Editing a minibinder against a cyanobacterial COQ10 START domain

An arginine on a loop of the target, the Coenzyme Q-binding protein COQ10 START domain-containing protein from Cyanophyceae, offers a binder both a charge to pair with and a long stem to lean against. Here it faces an 88-residue minibinder built of strands. Every structure and binding verdict below comes from computation rather than experiment.

Target: MMVQSSSWRQPNNRPGAKAAPTHRPVEISTEQGQGRQRRILASVEIPRPVEQVWHVLTDYEHLADFIPNLARSRQLPHPHGGIRLEQLGTQCFLSIKFCARVVLDMRELFPQELRFSMVEGDFKEFWGAWRLHPLSQADGTGTRLDYELMVLPLATMPIPLIEQHLCRNLRQNLLAICDRTLVCFDPPS

Starting binder: MKITIKYEEVRDEDDEATIYDLFIKYETDDETIQLFIQLIEYDNGDYTLSFILIIEKGDDVYIYKLTYKKTKKGSKLKFEFKYEKKNQ

Structure prediction before any mutation:
């Protein structure tokens, strides 16, 4: 049981919460690495303290309740006491694989950084981090949530189509994280 | 109207292969057509040739994939089709 910084509660009935009615920009860019390696960067601002966003991101067993492109997320035993997570995507694009599956080792640096690296899965390389930056705003607190992914696809995966698919999914996922944080927590006093 | 063409030739040491990727994207106001053609040549003489065609028209997405694989045992041709509705 983790110590909570505010009135956190588990939502009991709302997987895949709708996008907020106000327009919320998600910034996404891609960079070419060596050969077929790609770096994907994304950012969104969430009008909640970093600790609330952190609790949403680290609720590993319930990520699939609200992230639309995630069919399963569950914690596995780790041979050395770390955090190991199995995640299964909802659809395989282009029938190359039925569902993209990754087993990730997570490293938590509360509340600023959540690193992940693939132990096994449907990519040659898959690693990166979530980074949470507090924002000072005129009406309260906020978080800039940054996501960085380094990915090297399997040889048979078409990189421009995989980039488009990953970027689309990432936009949806960041919006879902924002919506979940807004639903799960009362505004700070 | 916009046409994008990208070609890339890359050595993949893990798979002991050379990968040739050709990507063509055609965009208009109401349609996007994307064609991906890939040859993977393995050092042992095997190869895979793949075609992926994606047509987006409004909210409708049509995905066609044709894969030809040649090995010492023979060859195999596989065709796949998938329809998706955007924004669901």
């Amino acid at each position: 049981m983790m110590v909570q910084s505010s009135s956190w509660r588990q939502p009991n009935n709302r997987p895949g919460a709708k996008a907020a009615p106000t327009h919320r920009p998600v910034e996404i860019s891609t960079e070419q690495g060596q050969g077929r390696q790609r770096r994907i960067l994304a950012s969104v601002e969430i009008p909640r303290p970093v600790e609330q966003v952190w609790h949403v991101l680290t609720d590993y067993e319930h990520l699939a309740d609200f992230i639309p492109n995630l069919a399963r997320s569950r914690q596995l035993p780790h041979p050395h006491g770390g955090i190991r997570l199995e995640q299964l995507g909802t659809q395989c694009f282009l029938s190359i694989k039925f569902c993209a599956r990754v087993v990730l080792d997570m490293r938590e640096l509360f509340p600023q950084e959540l690193r992940f690296s693939m132990v096994e899965g449907d990519f040659k390389e898959f690693w990166g981090a979530w980074r949470l930056h507090p924002l000072s705003q005129a009406d309260g607190t906020g978080t800039r949530l940054d996501y960085e992914l380094m990915v090297l696809p399997l040889a048979t995966m078409p990189i421009p189509l995989i980039e488009q698919h990953l970027c689309r999914n990432l936009r949806q996922n960041l919006l879902a994280i924002c919506d979940r944080t807004l639903v799960c927590f009362d505004p700070p006093s | 109207m916009k046409i994008t063409i990208k070609y890339e030739e890359v050595r993949d040491e893990d798979d002991e292969a050379t990968i040739y990727d050709l990507f063509i994207k055609y965009e208009t106001d109401d349609e996007t057509i994307q064609l991906f053609i890939q040859l993977i040549e393995y050092d042992n003489g095997d190869y895979t040739l793949s075609f992926i065609l994606i047509i987006e028209k409004g909210d409708d997405v049509y995905i066609y994939k044709l894969t030809y694989k040649k090995t010492k045992k023979g060859s195999k041709l596989k065709f796949e089709f998938k329809y998706e509705k955007k924004n669901q």

Edits are always to the binder, and the starting design is the first lead.

1. The first variant makes F81→Y, at a strand 6 position with no lasting target contact. With this edit, the binder is predicted to bind much as before, and the lead stands. The tyrosine also stays clear of the target, which probably explains the indifference.

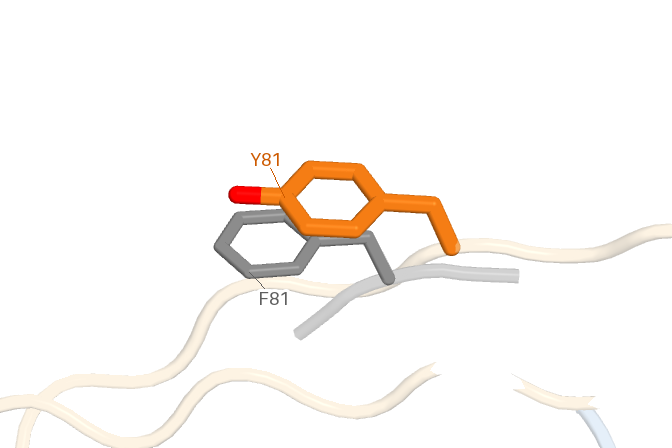
F81→Y, with no target residue near enough to draw; close-ups show the old side chain gray, the new one orange and target residues blue. Only one of the repeated predictions is pictured each time, with dashes for its possible hydrogen bonds; the text counts only contacts that most of the models share.

2. D21→G and Q34→R replace a salt bridge partner of target R36 and a glutamine that rests on target L161 and hydrogen-bonds to Q164. The pair is expected to bind far more loosely than the current lead and is dropped. No reliable complex emerges. Losing the bridge, or bringing a positive charge near target R168, could be responsible.

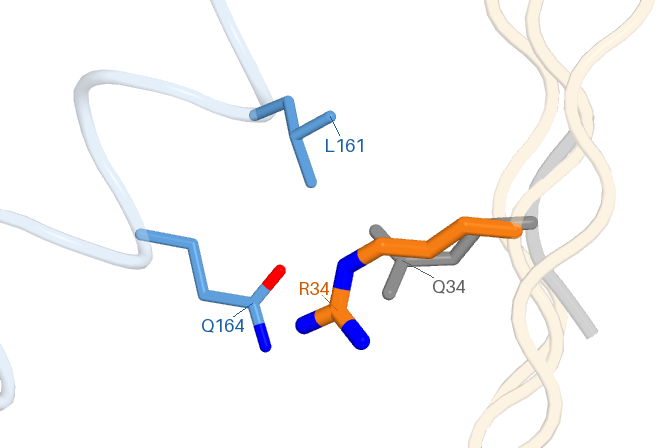
Q34→R beside target L161 and Q164.

3. E80→L alters a strand 6 glutamate that only grazes target S95. On this prediction, binding is no different, so the edit is not kept. Leucine settles against S95 and binder K65 reaches target I96, apparently to little benefit.

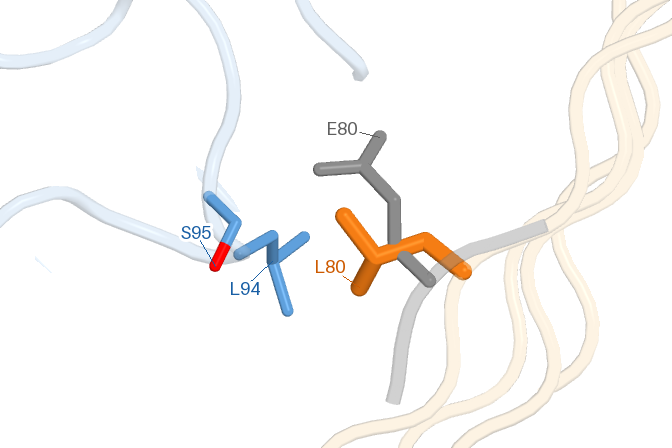
E80→L beside target L94 and S95.

4. I19→Y changes a residue lying against target R36 and A155, while K65→H changes one that brushes target L94 and I96. With both, the modelled binder holds the target less avidly, and the lead stays. Y19 keeps the same neighbours and H65 hydrogen-bonds to target S95, but the binder loses the D21–R36 bridge and Q38's bond to the A155 backbone. The bulkier ring may disturb that corner, though neither edit is tested alone.

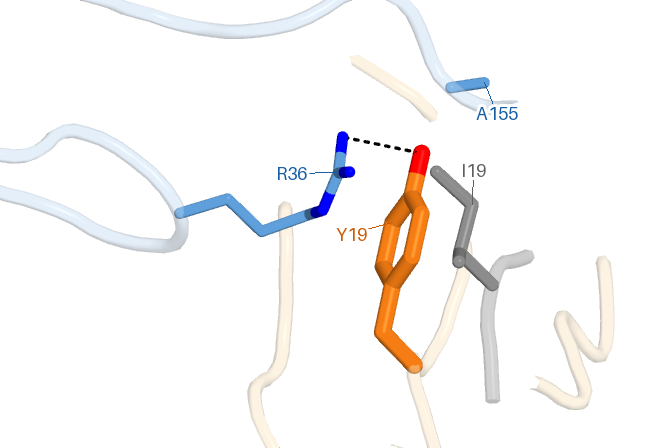
I19→Y beside target R36 and A155.

5. D12→K reverses a charge paired with target K124, and F23→I removes a ring lying on target P160 and L161. Predicted binding is far looser, and both edits are discarded. The variant finds no dependable docking. Repulsion between the lysines is a plausible cause, but I23 may contribute.

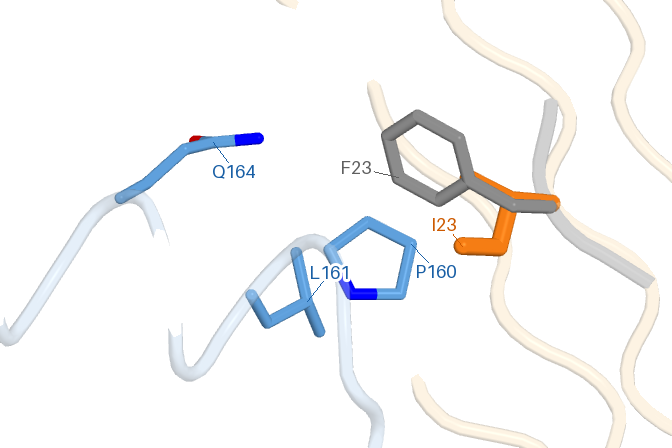
F23→I, overlaid on the earlier design's pose, with target P160, L161 and Q164.

6. K65→Y accompanies E80→L, at positions that skim target L94 and I96, and S95, respectively. The prediction leaves binding about the same, and the lead with it. Y65 just reaches target K97, while L80 lies against I96. Extra hydrophobic surface along this loop again seems to buy little.

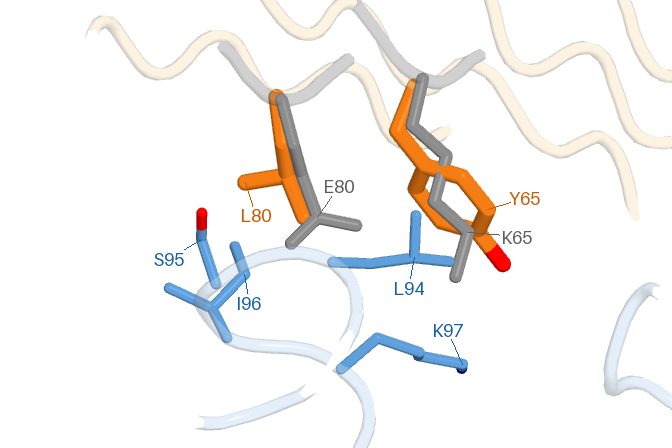
K65→Y and E80→L beside target L94, S95, I96 and K97.

7. Q38→N shortens a strand 3 amide that hydrogen-bonds to the backbone of target A155. With this edit, the binder is expected to bind more avidly, and the variant becomes the current lead. Asparagine retains the bond, and binder F36 gains contact with target L161, although binder I52 and I54 lose some packing. The shorter side chain may make the same bond with less flexibility to surrender.

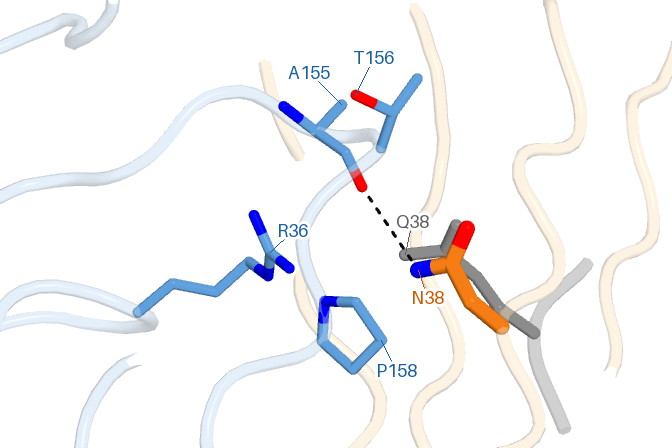
Q38→N beside target R36, A155, T156 and P158.

8. E8→R and Q34→K put positive charges in place of a salt bridge to target R38 and a hydrogen bond to target Q164. The result is predicted to be far looser than the current lead and is set aside. No credible complex forms in the model. A site bearing R36, R38 and R168 plausibly repels added cations.

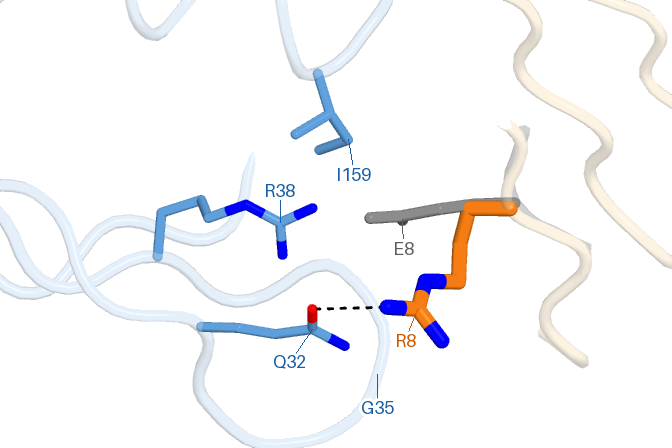
E8→R beside target Q32, G35, R38 and I159.

9. F23→E replaces the ring on target P160, and E84→D shortens a residue at the fringe of target F93. On this prediction, binding becomes stronger, and both edits enter the lead. E23 still meets P160, while D84 has no persistent contact. Binder D21 and I52 now touch target P158, and binder E56 forms a salt bridge with target R168. Added negative charge may suit this basic site, but the credit cannot be divided.

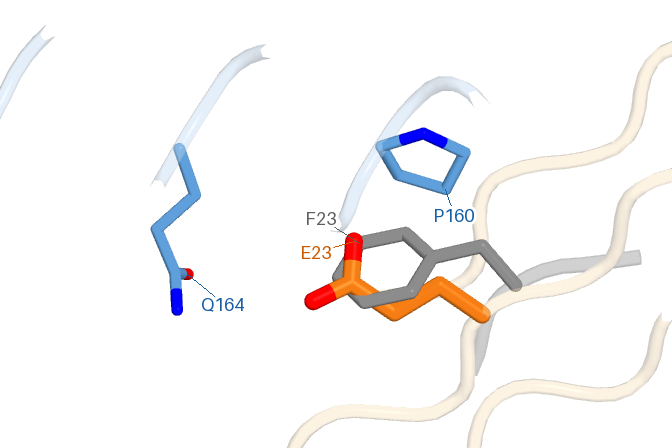
F23→E beside target P160 and Q164.

10. E23→D trims the side chain on target P160, and K78→E reverses a charge that grazes target S95. Together they are predicted to bind far less avidly, and neither is kept. D23 scarcely reaches P160, E78 makes no stable contact, and binder N38 leaves target T156. Reach may matter at position 23, and negative charge evidently does not help everywhere.

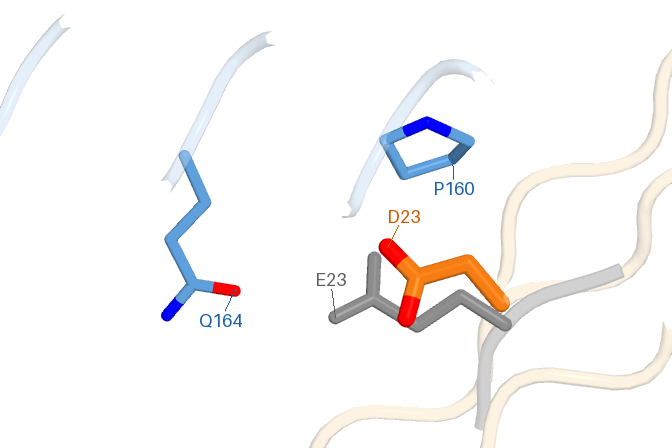
E23→D beside target P160 and Q164.

11. I19→W and I63→M alter isoleucines that rest on target R36 and A155, and on F93, respectively. Binding is computed to be far looser, so the lead holds. The model gives no trustworthy arrangement. As with tyrosine, a large ring may crowd position 19, though M63 could share the blame.

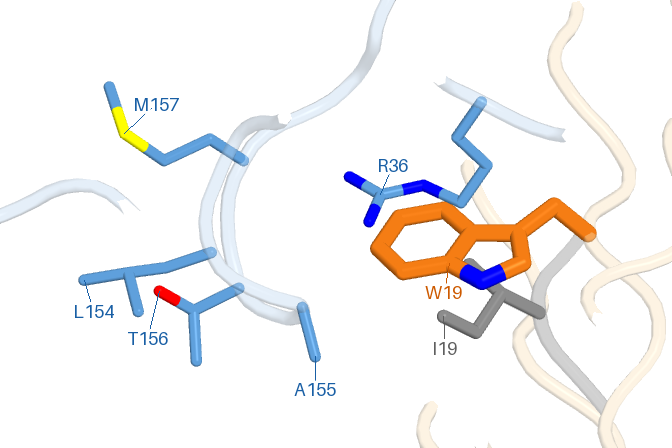
I19→W beside target R36, L154, A155, T156 and M157.

12. M1→G changes a terminus with no regular target contact, and V10→A shrinks a residue against target G35 and R36. The prediction makes binding stronger, and the lead takes both edits. Alanine keeps those neighbours, and G1 stays free. A smaller side chain may fit this loop more comfortably, but the contacts do not explain the gain.

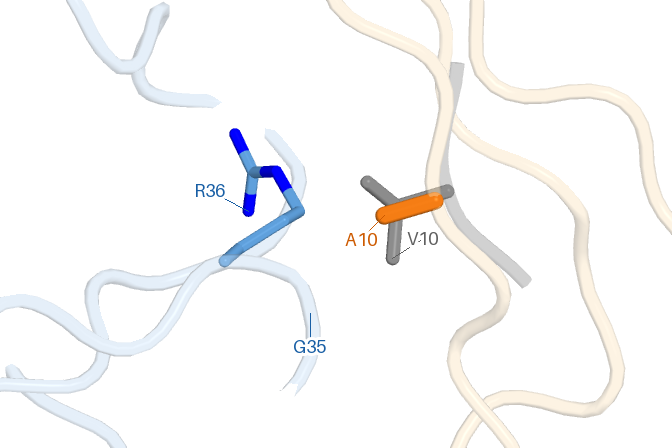
V10→A beside target G35 and R36.

13. I40→Y enlarges a strand 3 residue seated on target A155 and T156. With this edit alone, the modelled binder binds far less avidly, so isoleucine stays. Tyrosine touches the same residues, leaving no lost contact to blame; its ring may simply fit poorly.

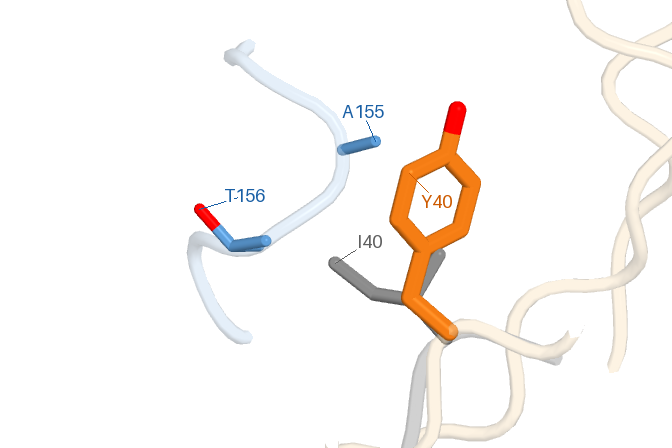
I40→Y beside target A155 and T156.

14. I52→R replaces a hydrophobic contact with target P158, and F81→P replaces a residue now glancing off target L94. The variant is expected to be far looser than the current lead and is dropped. R52 stays on P158 and hydrogen-bonds to the target T156 backbone, but P81 makes no lasting contact, and the binder loses I63's contact with F93 and E80's bond to S95. Proline may distort strand 6, and a partly buried arginine may also be costly.

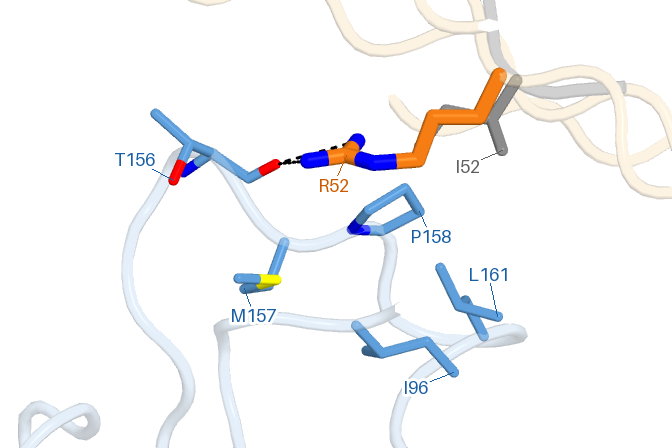
I52→R beside target I96, T156, M157, P158 and L161.

15. E8→W removes the glutamate paired with target R38. On this prediction, binding is essentially unchanged, and the lead keeps E8. Tryptophan lies against target I159 and P160, and binder D21 gains a bond to the I159 backbone. These contacts may compensate for the missing bridge.

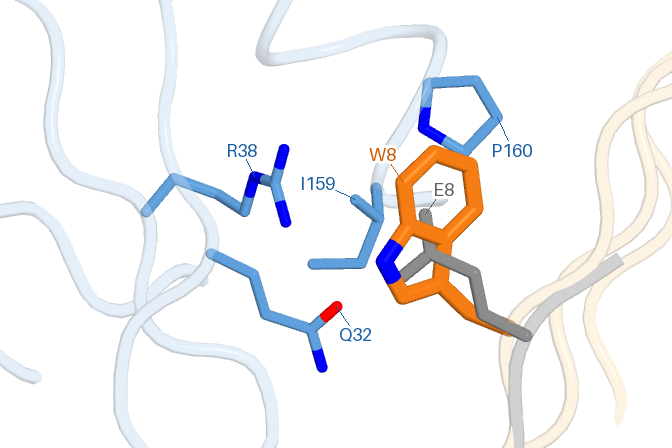
E8→W beside target Q32, R38, I159 and P160.

16. Q34→L swaps the amide bonded to target Q164 for a hydrocarbon of similar size. With leucine, predicted binding is far less avid, and the edit is rejected. L34 hardly meets Q164, and binder E56 loses its bridge to target R168. This isolated edit suggests that the amide matters, consistent with both earlier variants that replaced it.

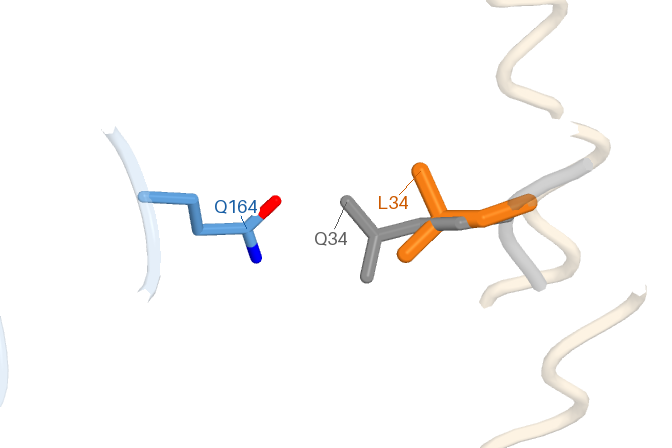
Q34→L beside target Q164.

17. K6→M changes a strand 1 lysine that just brushes target P160. Its computed binding is indistinguishable from the current lead's, which is retained. Methionine makes no sustained contact, suggesting a peripheral position.

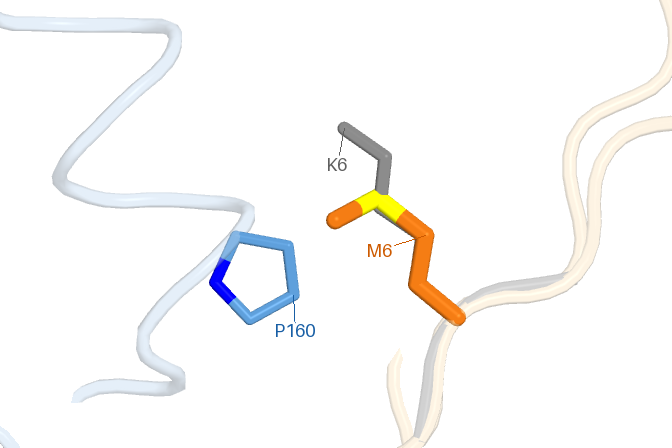
K6→M beside target P160.

The best design is variant 12, carrying M1→G, V10→A, F23→E, Q38→N and E84→D. It is predicted to bind far better than the start, with a confidently modelled interface.

Final binder: GKITIKYEEARDEDDEATIYDLEIKYETDDETIQLFINLIEYDNGDYTLSFILIIEKGDDVYIYKLTYKKTKKGSKLKFEFKYDKKNQ

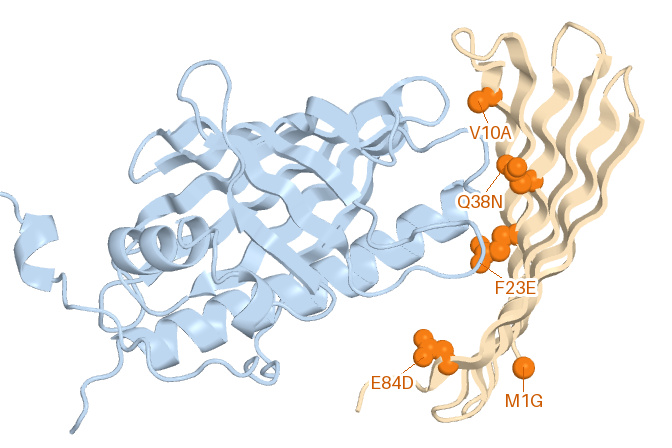
The final complex, with the target pale blue, the binder pale orange and side chains that differ from the start as orange spheres.

The predictions favor a binder that meets the target's basic residues with acids: D21 for R36, D12 and D15 for K124, and E56 for R168. Binder E8 pairs with target R38, though tryptophan serves about as well. Amides suit positions 34 and 38, glutamine for target Q164 and asparagine for the A155 backbone.

Along the target's stretch from A155 to L161, the favored design places isoleucines at 19, 40 and 52, phenylalanine at 36 and glutamate at 23. Small A10 faces target G35 and R36, while binder I63, K65, E80 and K82 cover target F93 to I96, where added hydrophobicity at 65 and 80 brings no predicted gain.

The clearest changes to avoid, each tested alone, are leucine at 34 and tyrosine at 40. Paired edits argue more tentatively against large rings at 19, positive charges at 8, 12, 34 or 52, shortening E23, and proline within strand 6.